Target, the excreted virulence factor EspC (Type VII ESX diderm) from Cellulomonas sp. SLBN-39: MVSTPSTHPPDSSEAFERLLEDRGRALDAAGDTDGAGGLSSVRGLIWYAKGHEGVISATRAYTFASHRAEAYEQEADLYAHAGDVAREQVARRAAAAIRDVMAEGLGG

Starting design, a minibinder of 73 residues: NKNLTEKERQFAIALIKVMIARAKEVLLVAEAFLDIYQDQGASPEKIQKVKNKIKETKEKIKELKELLEEVKS

The predicted pose of the binder on its target:
Amino acid sequence: MVSTPSTHPPDSSEAFERLLEDRGRALDAAGDTDGAGGLSSVRGLIWYAKGHEGVISATRAYTFASHRAEAYEQEADLYAHAGDVAREQVARRAAAAIRDVMAEGLGG
Amino acid sequence: NKNLTEKERQFAIALIKVMIARAKEVLLVAEAFLDIYQDQGASPEKIQKVKNKIKETKEKIKELKELLEEVKS
């Protein structure tokens, strides 16, 4: 449960989705397509989980982001064991971007 | 387990951890679908299918965690 006083607009995932979009565009513009890809994948997961016309809470969306970042980190570890440094780094940058946006959205 | 080199054992550990992470994601999505279906009054058949998926996914995660501990030993 997040208890920060700065979460004022919606009980839904909408504000977090906008933040992911805005920071993804900034990362793309700065040349960090790996980070932008990470943020885009979380947006896709949230969109998919909403189904056709569902609404999900901000809490659930942050949980999705946390688990997607963890999945990237586990994939990076796997790529490291396989000796695939390029794919390892893509996954690590994707995870880092997700965690940075989560921290920003939660008031950090 | 006894027949694996250390490198092979570490690769298997990493692979199982990826499988667990992916299964946890499936579980979270299924739980979101269940909430949505219940809120929208979806048919009992749809709701039961999602409940079954949640149960099966939880059992898969448990099995993967047991396998992980076996490989780590």

The site was a largely helical surface of EspC, along which the binder laid its first helix. Near the start of that helix, Phe11, Ala14, Leu15 and Val18 gathered around target Leu78. In the middle, binder Arg22 and Glu25 formed salt bridges with target Glu75 and Arg68, and Leu28 lay against target Thr63, Phe64 and His67. Further along, binder Phe33 met target Tyr48 and Ala49, and Asp35 paired with target Arg60. All structures and effects on binding described here came from computation, not experiment.

The first design had glutamine in place of binder Glu8, and it ranked about level with the start. Neither side chain made lasting contact with the target, so the negative charge appeared to matter little. The change was not kept.

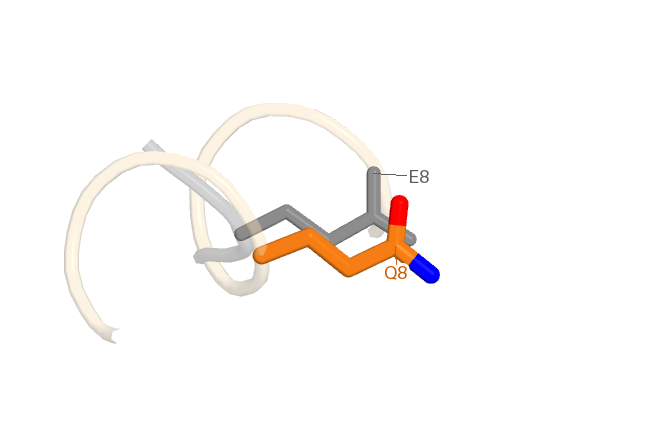
Glutamine in place of Glu8, with the old side chain gray and the new one orange; target residues, blue in the close-ups, were too distant to be drawn here. Dashes in these pictures mark polar contacts in a single prediction; the text follows the consensus of the predictions, so the two can differ.

Proline in place of binder Glu6 also had a neutral predicted effect. This position stayed clear of the target, and proline is often tolerated in the first turn of a helix. The starting design remained the best design so far.

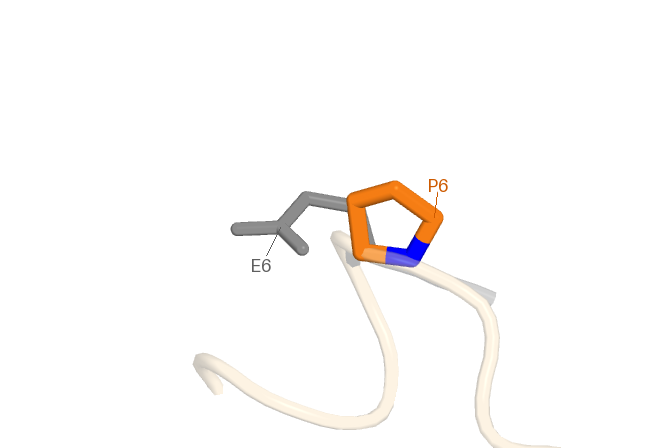
Proline in place of Glu6, with no target residue near enough to show.

With serine in place of binder Ala21 and proline in place of Ser43, the design ranked better. Ser21 kept the contact that alanine had made with target Ala71 and added a backbone hydrogen bond to target His67. Position 43 sat in a loop off the interface, where proline may have limited flexibility. Neither change was tried alone, so the gain belonged to the pair, and both were carried forward.

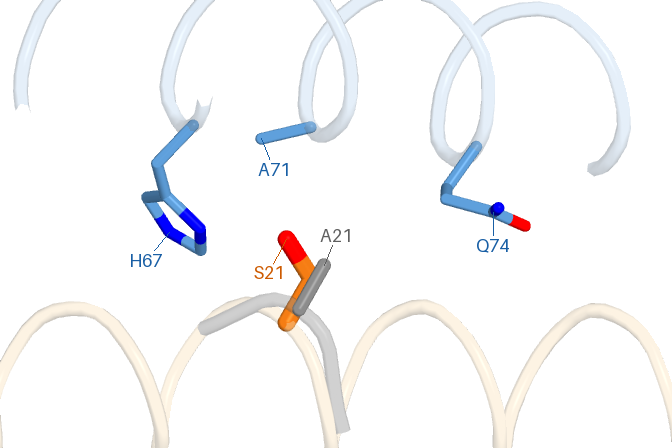
Serine in place of Ala21, beside target His67, Ala71 and Gln74.

Tryptophan in place of binder Asp35 had a strongly negative predicted effect. Aspartate had formed a salt bridge with target Arg60, whereas the variant could not be placed reliably on the target. Losing the charge pair, adding a bulky ring, or both could have been responsible.

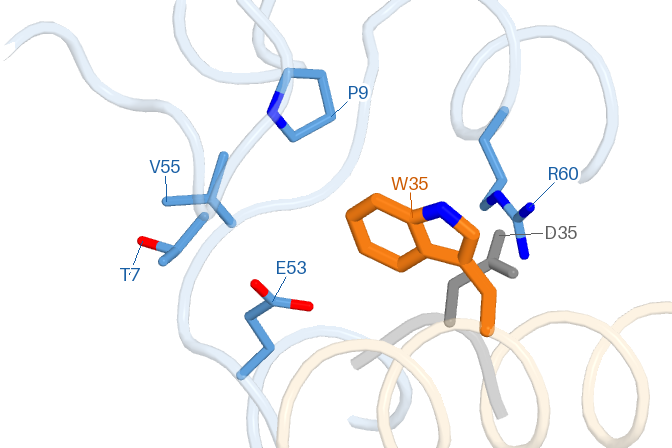
Tryptophan in place of Asp35, with target Thr7, Pro9, Glu53, Val55 and Arg60.

A design carrying isoleucine in place of binder Leu15 and proline in place of Leu28 ranked far worse, and its binding mode was uncertain. Leu15 had touched target Leu78, and Leu28 had covered target Thr63, Phe64 and His67. Proline in mid-helix breaks backbone hydrogen bonding, making it the likelier cause, although the two changes were not separated.

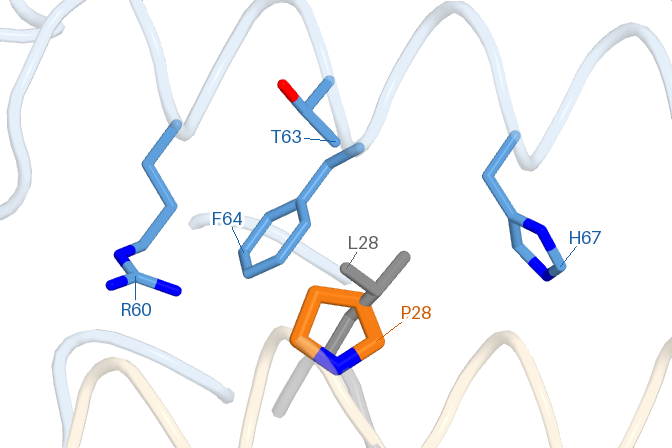
Proline in place of Leu28, overlaid on the earlier design's pose, near target Arg60, Thr63, Phe64 and His67.

Arginine in place of binder Glu25, together with glutamine in place of Glu31, likewise ranked far worse. Glu25 had rested against target Leu45 and His67 while pairing with Arg68, and Glu31 had only grazed target Arg60. No dependable complex emerged. Arginine at 25 would have faced a like charge, a plausible but unisolated source of the loss.

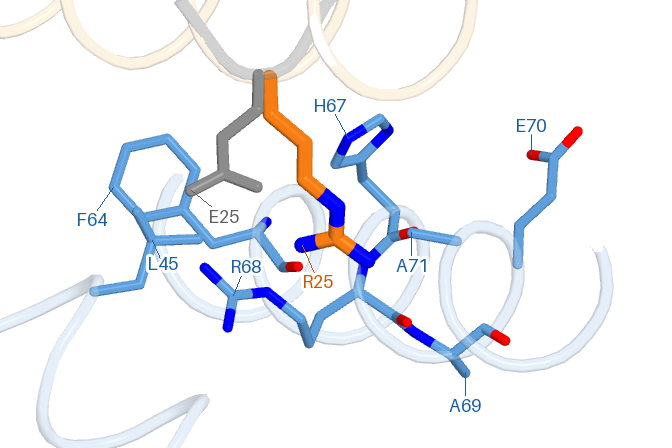
Arginine in place of Glu25, overlaid on the earlier design's pose, among target Leu45, Phe64, His67, Arg68, Ala69, Glu70 and Ala71.

For tyrosine in place of binder Asp35, the predicted effect was strongly negative. As with tryptophan, a neutral aromatic ring replaced the acidic partner of target Arg60, and the binder's position became uncertain. The tyrosine hydroxyl apparently could not stand in for a carboxylate.

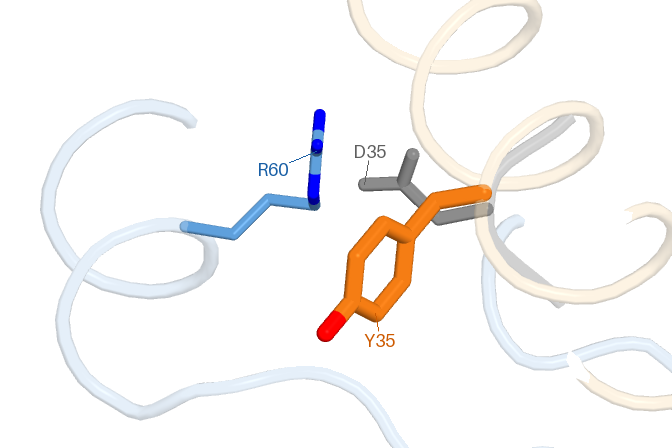
Tyrosine in place of Asp35, next to target Arg60.

On its own, glutamine in place of binder Glu31 ranked worse. Both side chains merely brushed target Arg60, so the contacts did not explain the result; a longer-range attraction to the arginine may have been lost. The drop was smaller than when Arg25 was also present, suggesting that the arginine had done harm of its own.

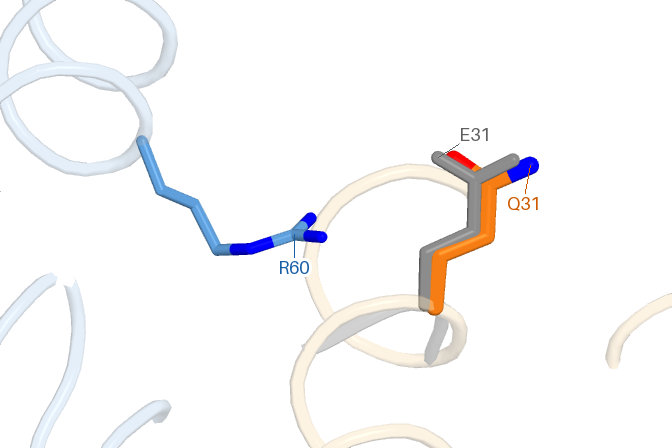
Glutamine in place of Glu31, near target Arg60.

Methionine in place of binder Leu28 left the ranking essentially unchanged. It reached the same target residues, Thr63, Phe64 and His67, although binder Ser21 lost touch with target Ala71. A hydrophobic side chain of similar size seemed to serve equally well, and leucine was retained.

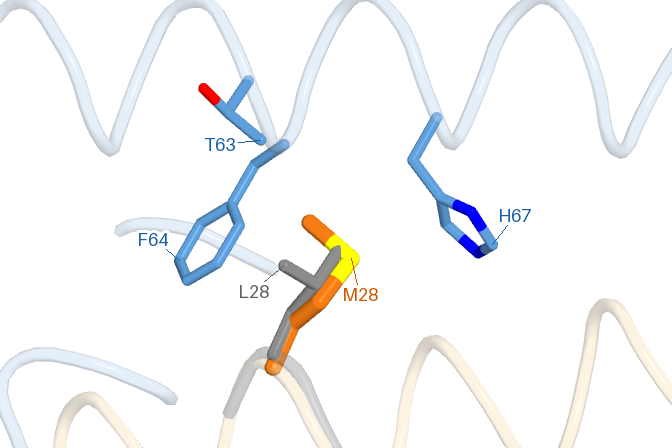
Methionine in place of Leu28, against target Thr63, Phe64 and His67.

Combining isoleucine in place of binder Lys7 with tyrosine in place of Asp35 gave a strongly negative predicted effect. Lys7 had made only glancing contact with target His81, and the variant had no reliable placement. Tyr35 alone had produced such a loss, so little could be learned about isoleucine.

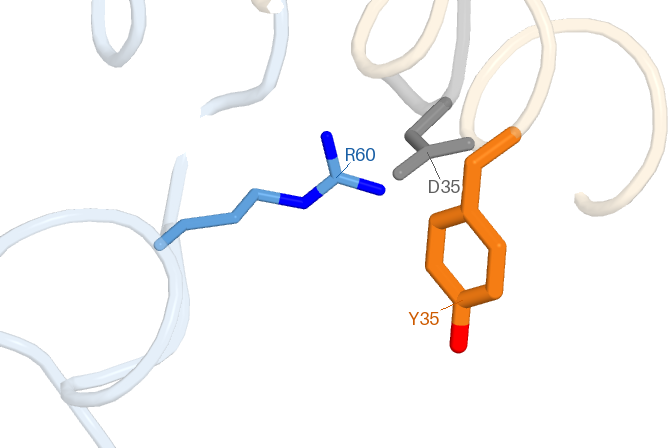
Tyrosine in place of Asp35, shown with target Arg60.

The design with arginine in place of binder Lys7 and methionine in place of Glu25 ranked worse. Arg7 gave up the marginal contact with target His81. Met25 still lay against target Leu45 and His67 but could not form the salt bridge to Arg68, which was probably the more important loss.

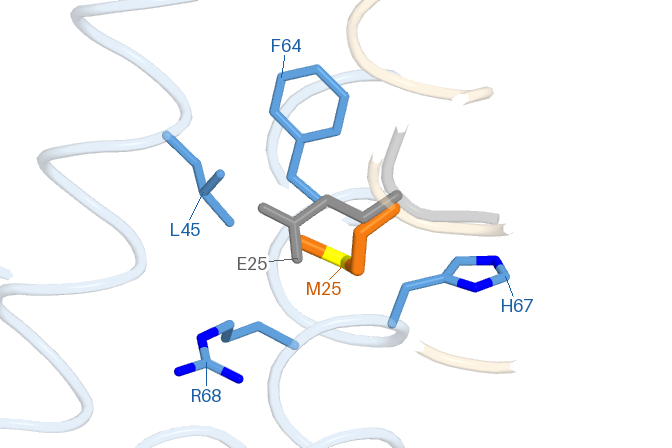
Methionine in place of Glu25, with target Leu45, Phe64, His67 and Arg68.

Serine in place of binder Leu28 ranked far worse. The short polar side chain reached target Phe64 but no longer Thr63 or His67. Further along the helix, binder Ala32 came away from target Arg60, and Ile36 from target Lys50. The bulk of leucine therefore seemed to help seat this whole end of the helix.

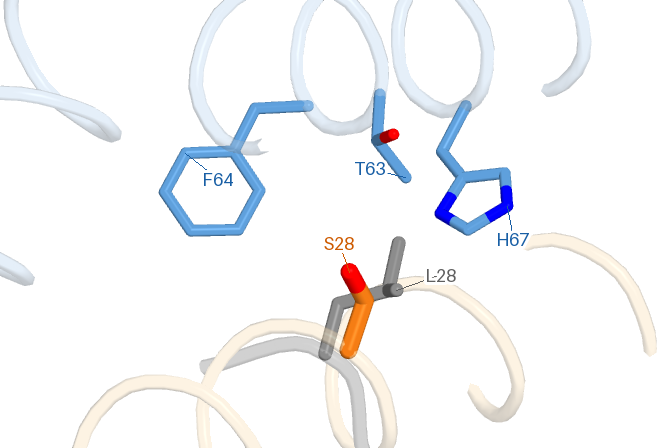
Serine in place of Leu28, facing target Thr63, Phe64 and His67.

The predicted effect was negative for tryptophan in place of binder Phe11 combined with leucine in place of Glu25. Trp11 kept the contacts with target Leu78 and His81 and extended to Ala82. Leu25 touched target His67 and Arg68, but lost Leu45 and the salt bridge. Each design lacking Glu25 had now fallen behind, which pointed to its charge, though a second change was present every time.

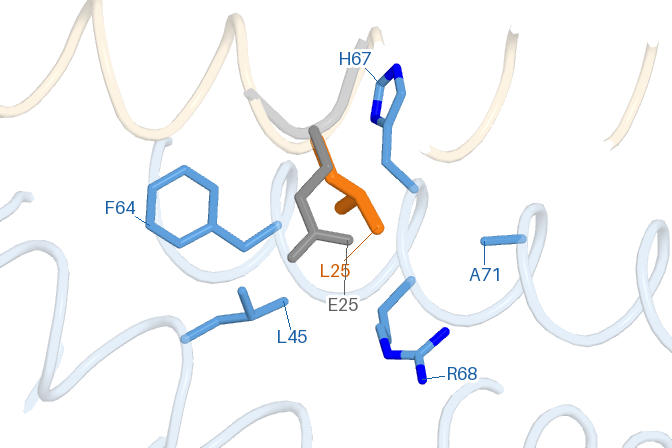
Leucine in place of Glu25, with target Leu45, Phe64, His67, Arg68 and Ala71.

Histidine in place of binder Lys17 ranked worse. Both residues lay against target Gln74, leaving no clear explanation in the contacts. Lysine's charge, flexibility or greater helix propensity may have mattered.

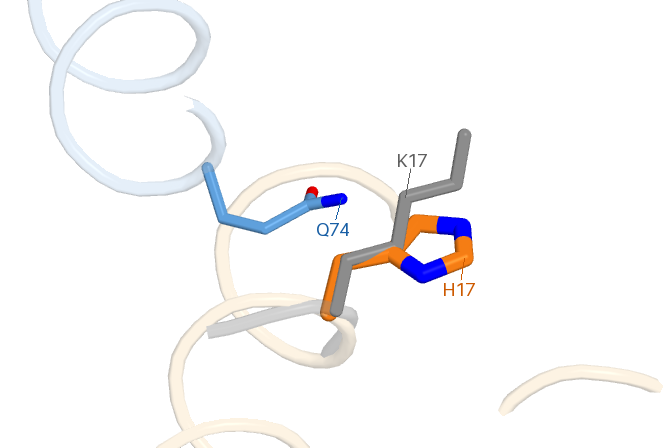
Histidine in place of Lys17, beside target Gln74.

Glutamate in place of binder Leu28, with threonine in place of Gln40, had a strongly negative predicted effect. Glu28 preserved the contacts with target Thr63, Phe64 and His67 and even gained a salt bridge to Arg60. However, binder Glu25 shifted from target Leu45 toward Arg68, binder Val29 met Leu45, and binder Arg22 came close to the like-charged Arg68. Position 40 only exchanged a faint contact with target Gly54 for one with Glu53. Burying a carboxylate on a patch suited to leucine and methionine may have cost more than the new bridge returned, but that change was not isolated.

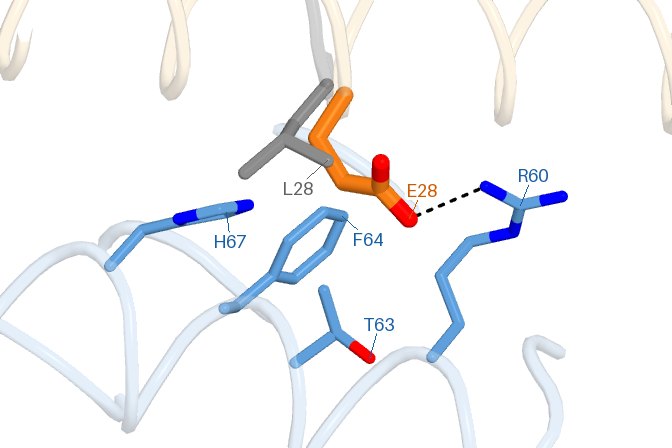
Glutamate in place of Leu28, with target Arg60, Thr63, Phe64 and His67.

Lysine in place of binder Phe33 ranked better. Phenylalanine had leaned on target Tyr48 and Ala49. Lysine gave up Ala49, stayed against Tyr48 and formed a hydrogen bond to its backbone, while binder Val29 gained contact with target Leu45. The long chain with a polar tip appeared to suit this spot, and the variant became the best design so far.

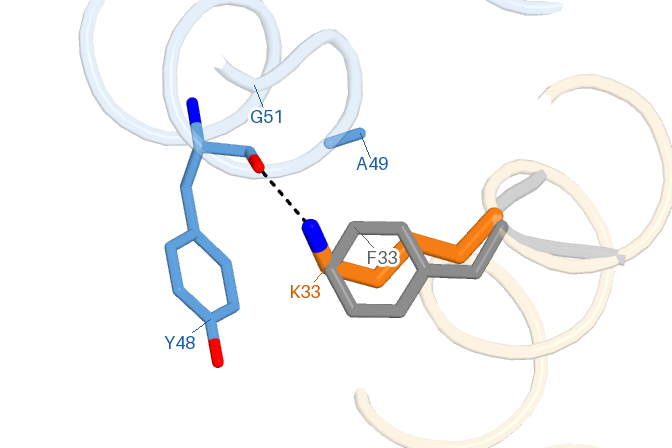
Lysine in place of Phe33, near target Tyr48, Ala49 and Gly51.

With serine in place of binder Glu31 and tyrosine in place of Lys33, the predicted effect was negative. Tyr33 also hydrogen-bonded to the backbone of target Tyr48, but rested on Ala49 instead, and binder Val29 lost target Leu45. Ser31, like glutamate, only skimmed target Arg60. Because removing the charge at 31 had already been unfavorable, the loss could not be assigned to tyrosine alone.

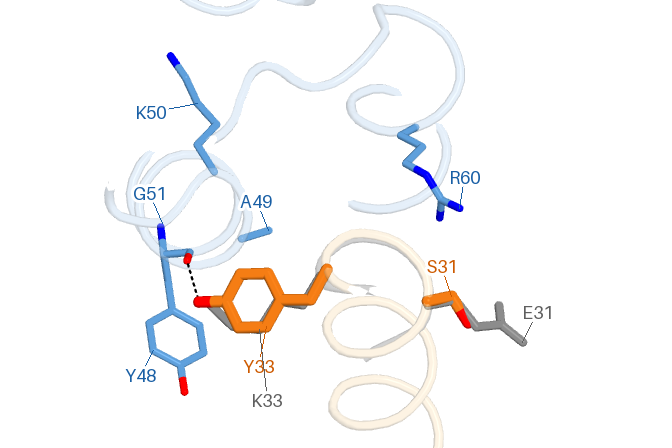
Tyrosine in place of Lys33 and serine in place of Glu31, with target Tyr48, Ala49, Lys50, Gly51 and Arg60.

Glutamate in place of binder Asp35, along with alanine in place of Val50, ranked about the same as the best design so far. Glu35 maintained the salt bridge and also lay against target Arg60, while position 50, in the binder's second helix, stayed away from the target. Either acid thus appeared acceptable at 35. Neither change was kept.

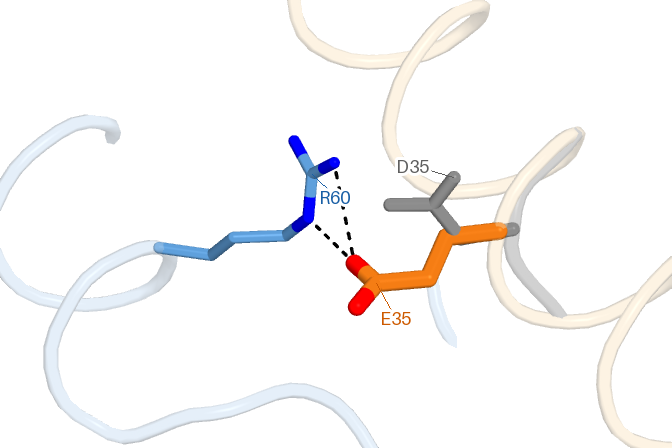
Glutamate in place of Asp35, next to target Arg60.

The best design overall carried Ser21, Lys33 and Pro43, ranked better than the start and had a confidently predicted interface. Its sequence was: NKNLTEKERQFAIALIKVMISRAKEVLLVAEAKLDIYQDQGAPPEKIQKVKNKIKETKEKIKELKELLEEVKS

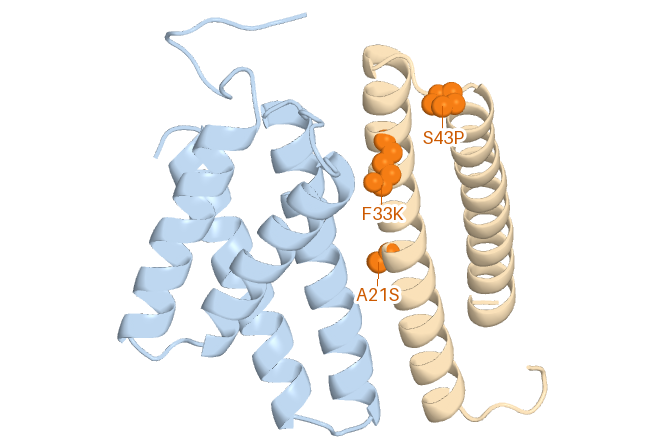
The whole final complex, with the target pale blue, the binder pale orange and the side chains that differ from the start as orange spheres.

The predictions favored a helix with a sizeable hydrophobic side chain, leucine or methionine, at position 28 against target Thr63, Phe64 and His67. They favored an acid at 35 for target Arg60, glutamate nearby at 31 and, on less direct evidence, glutamate at 25 for target Arg68. Lysine was preferred to phenylalanine at 33, beside target Tyr48, and to histidine at 17, beside target Gln74. Ser21 and Pro43 were favored as a pair. The hydrophobic cluster around target Leu78 and the bridge from binder Arg22 to target Glu75 persisted, but were little tested or untested. The changes to avoid were aromatic rings at 35, serine and probably proline or glutamate at 28, and loss of the negative charge at 31 or, most likely, at 25.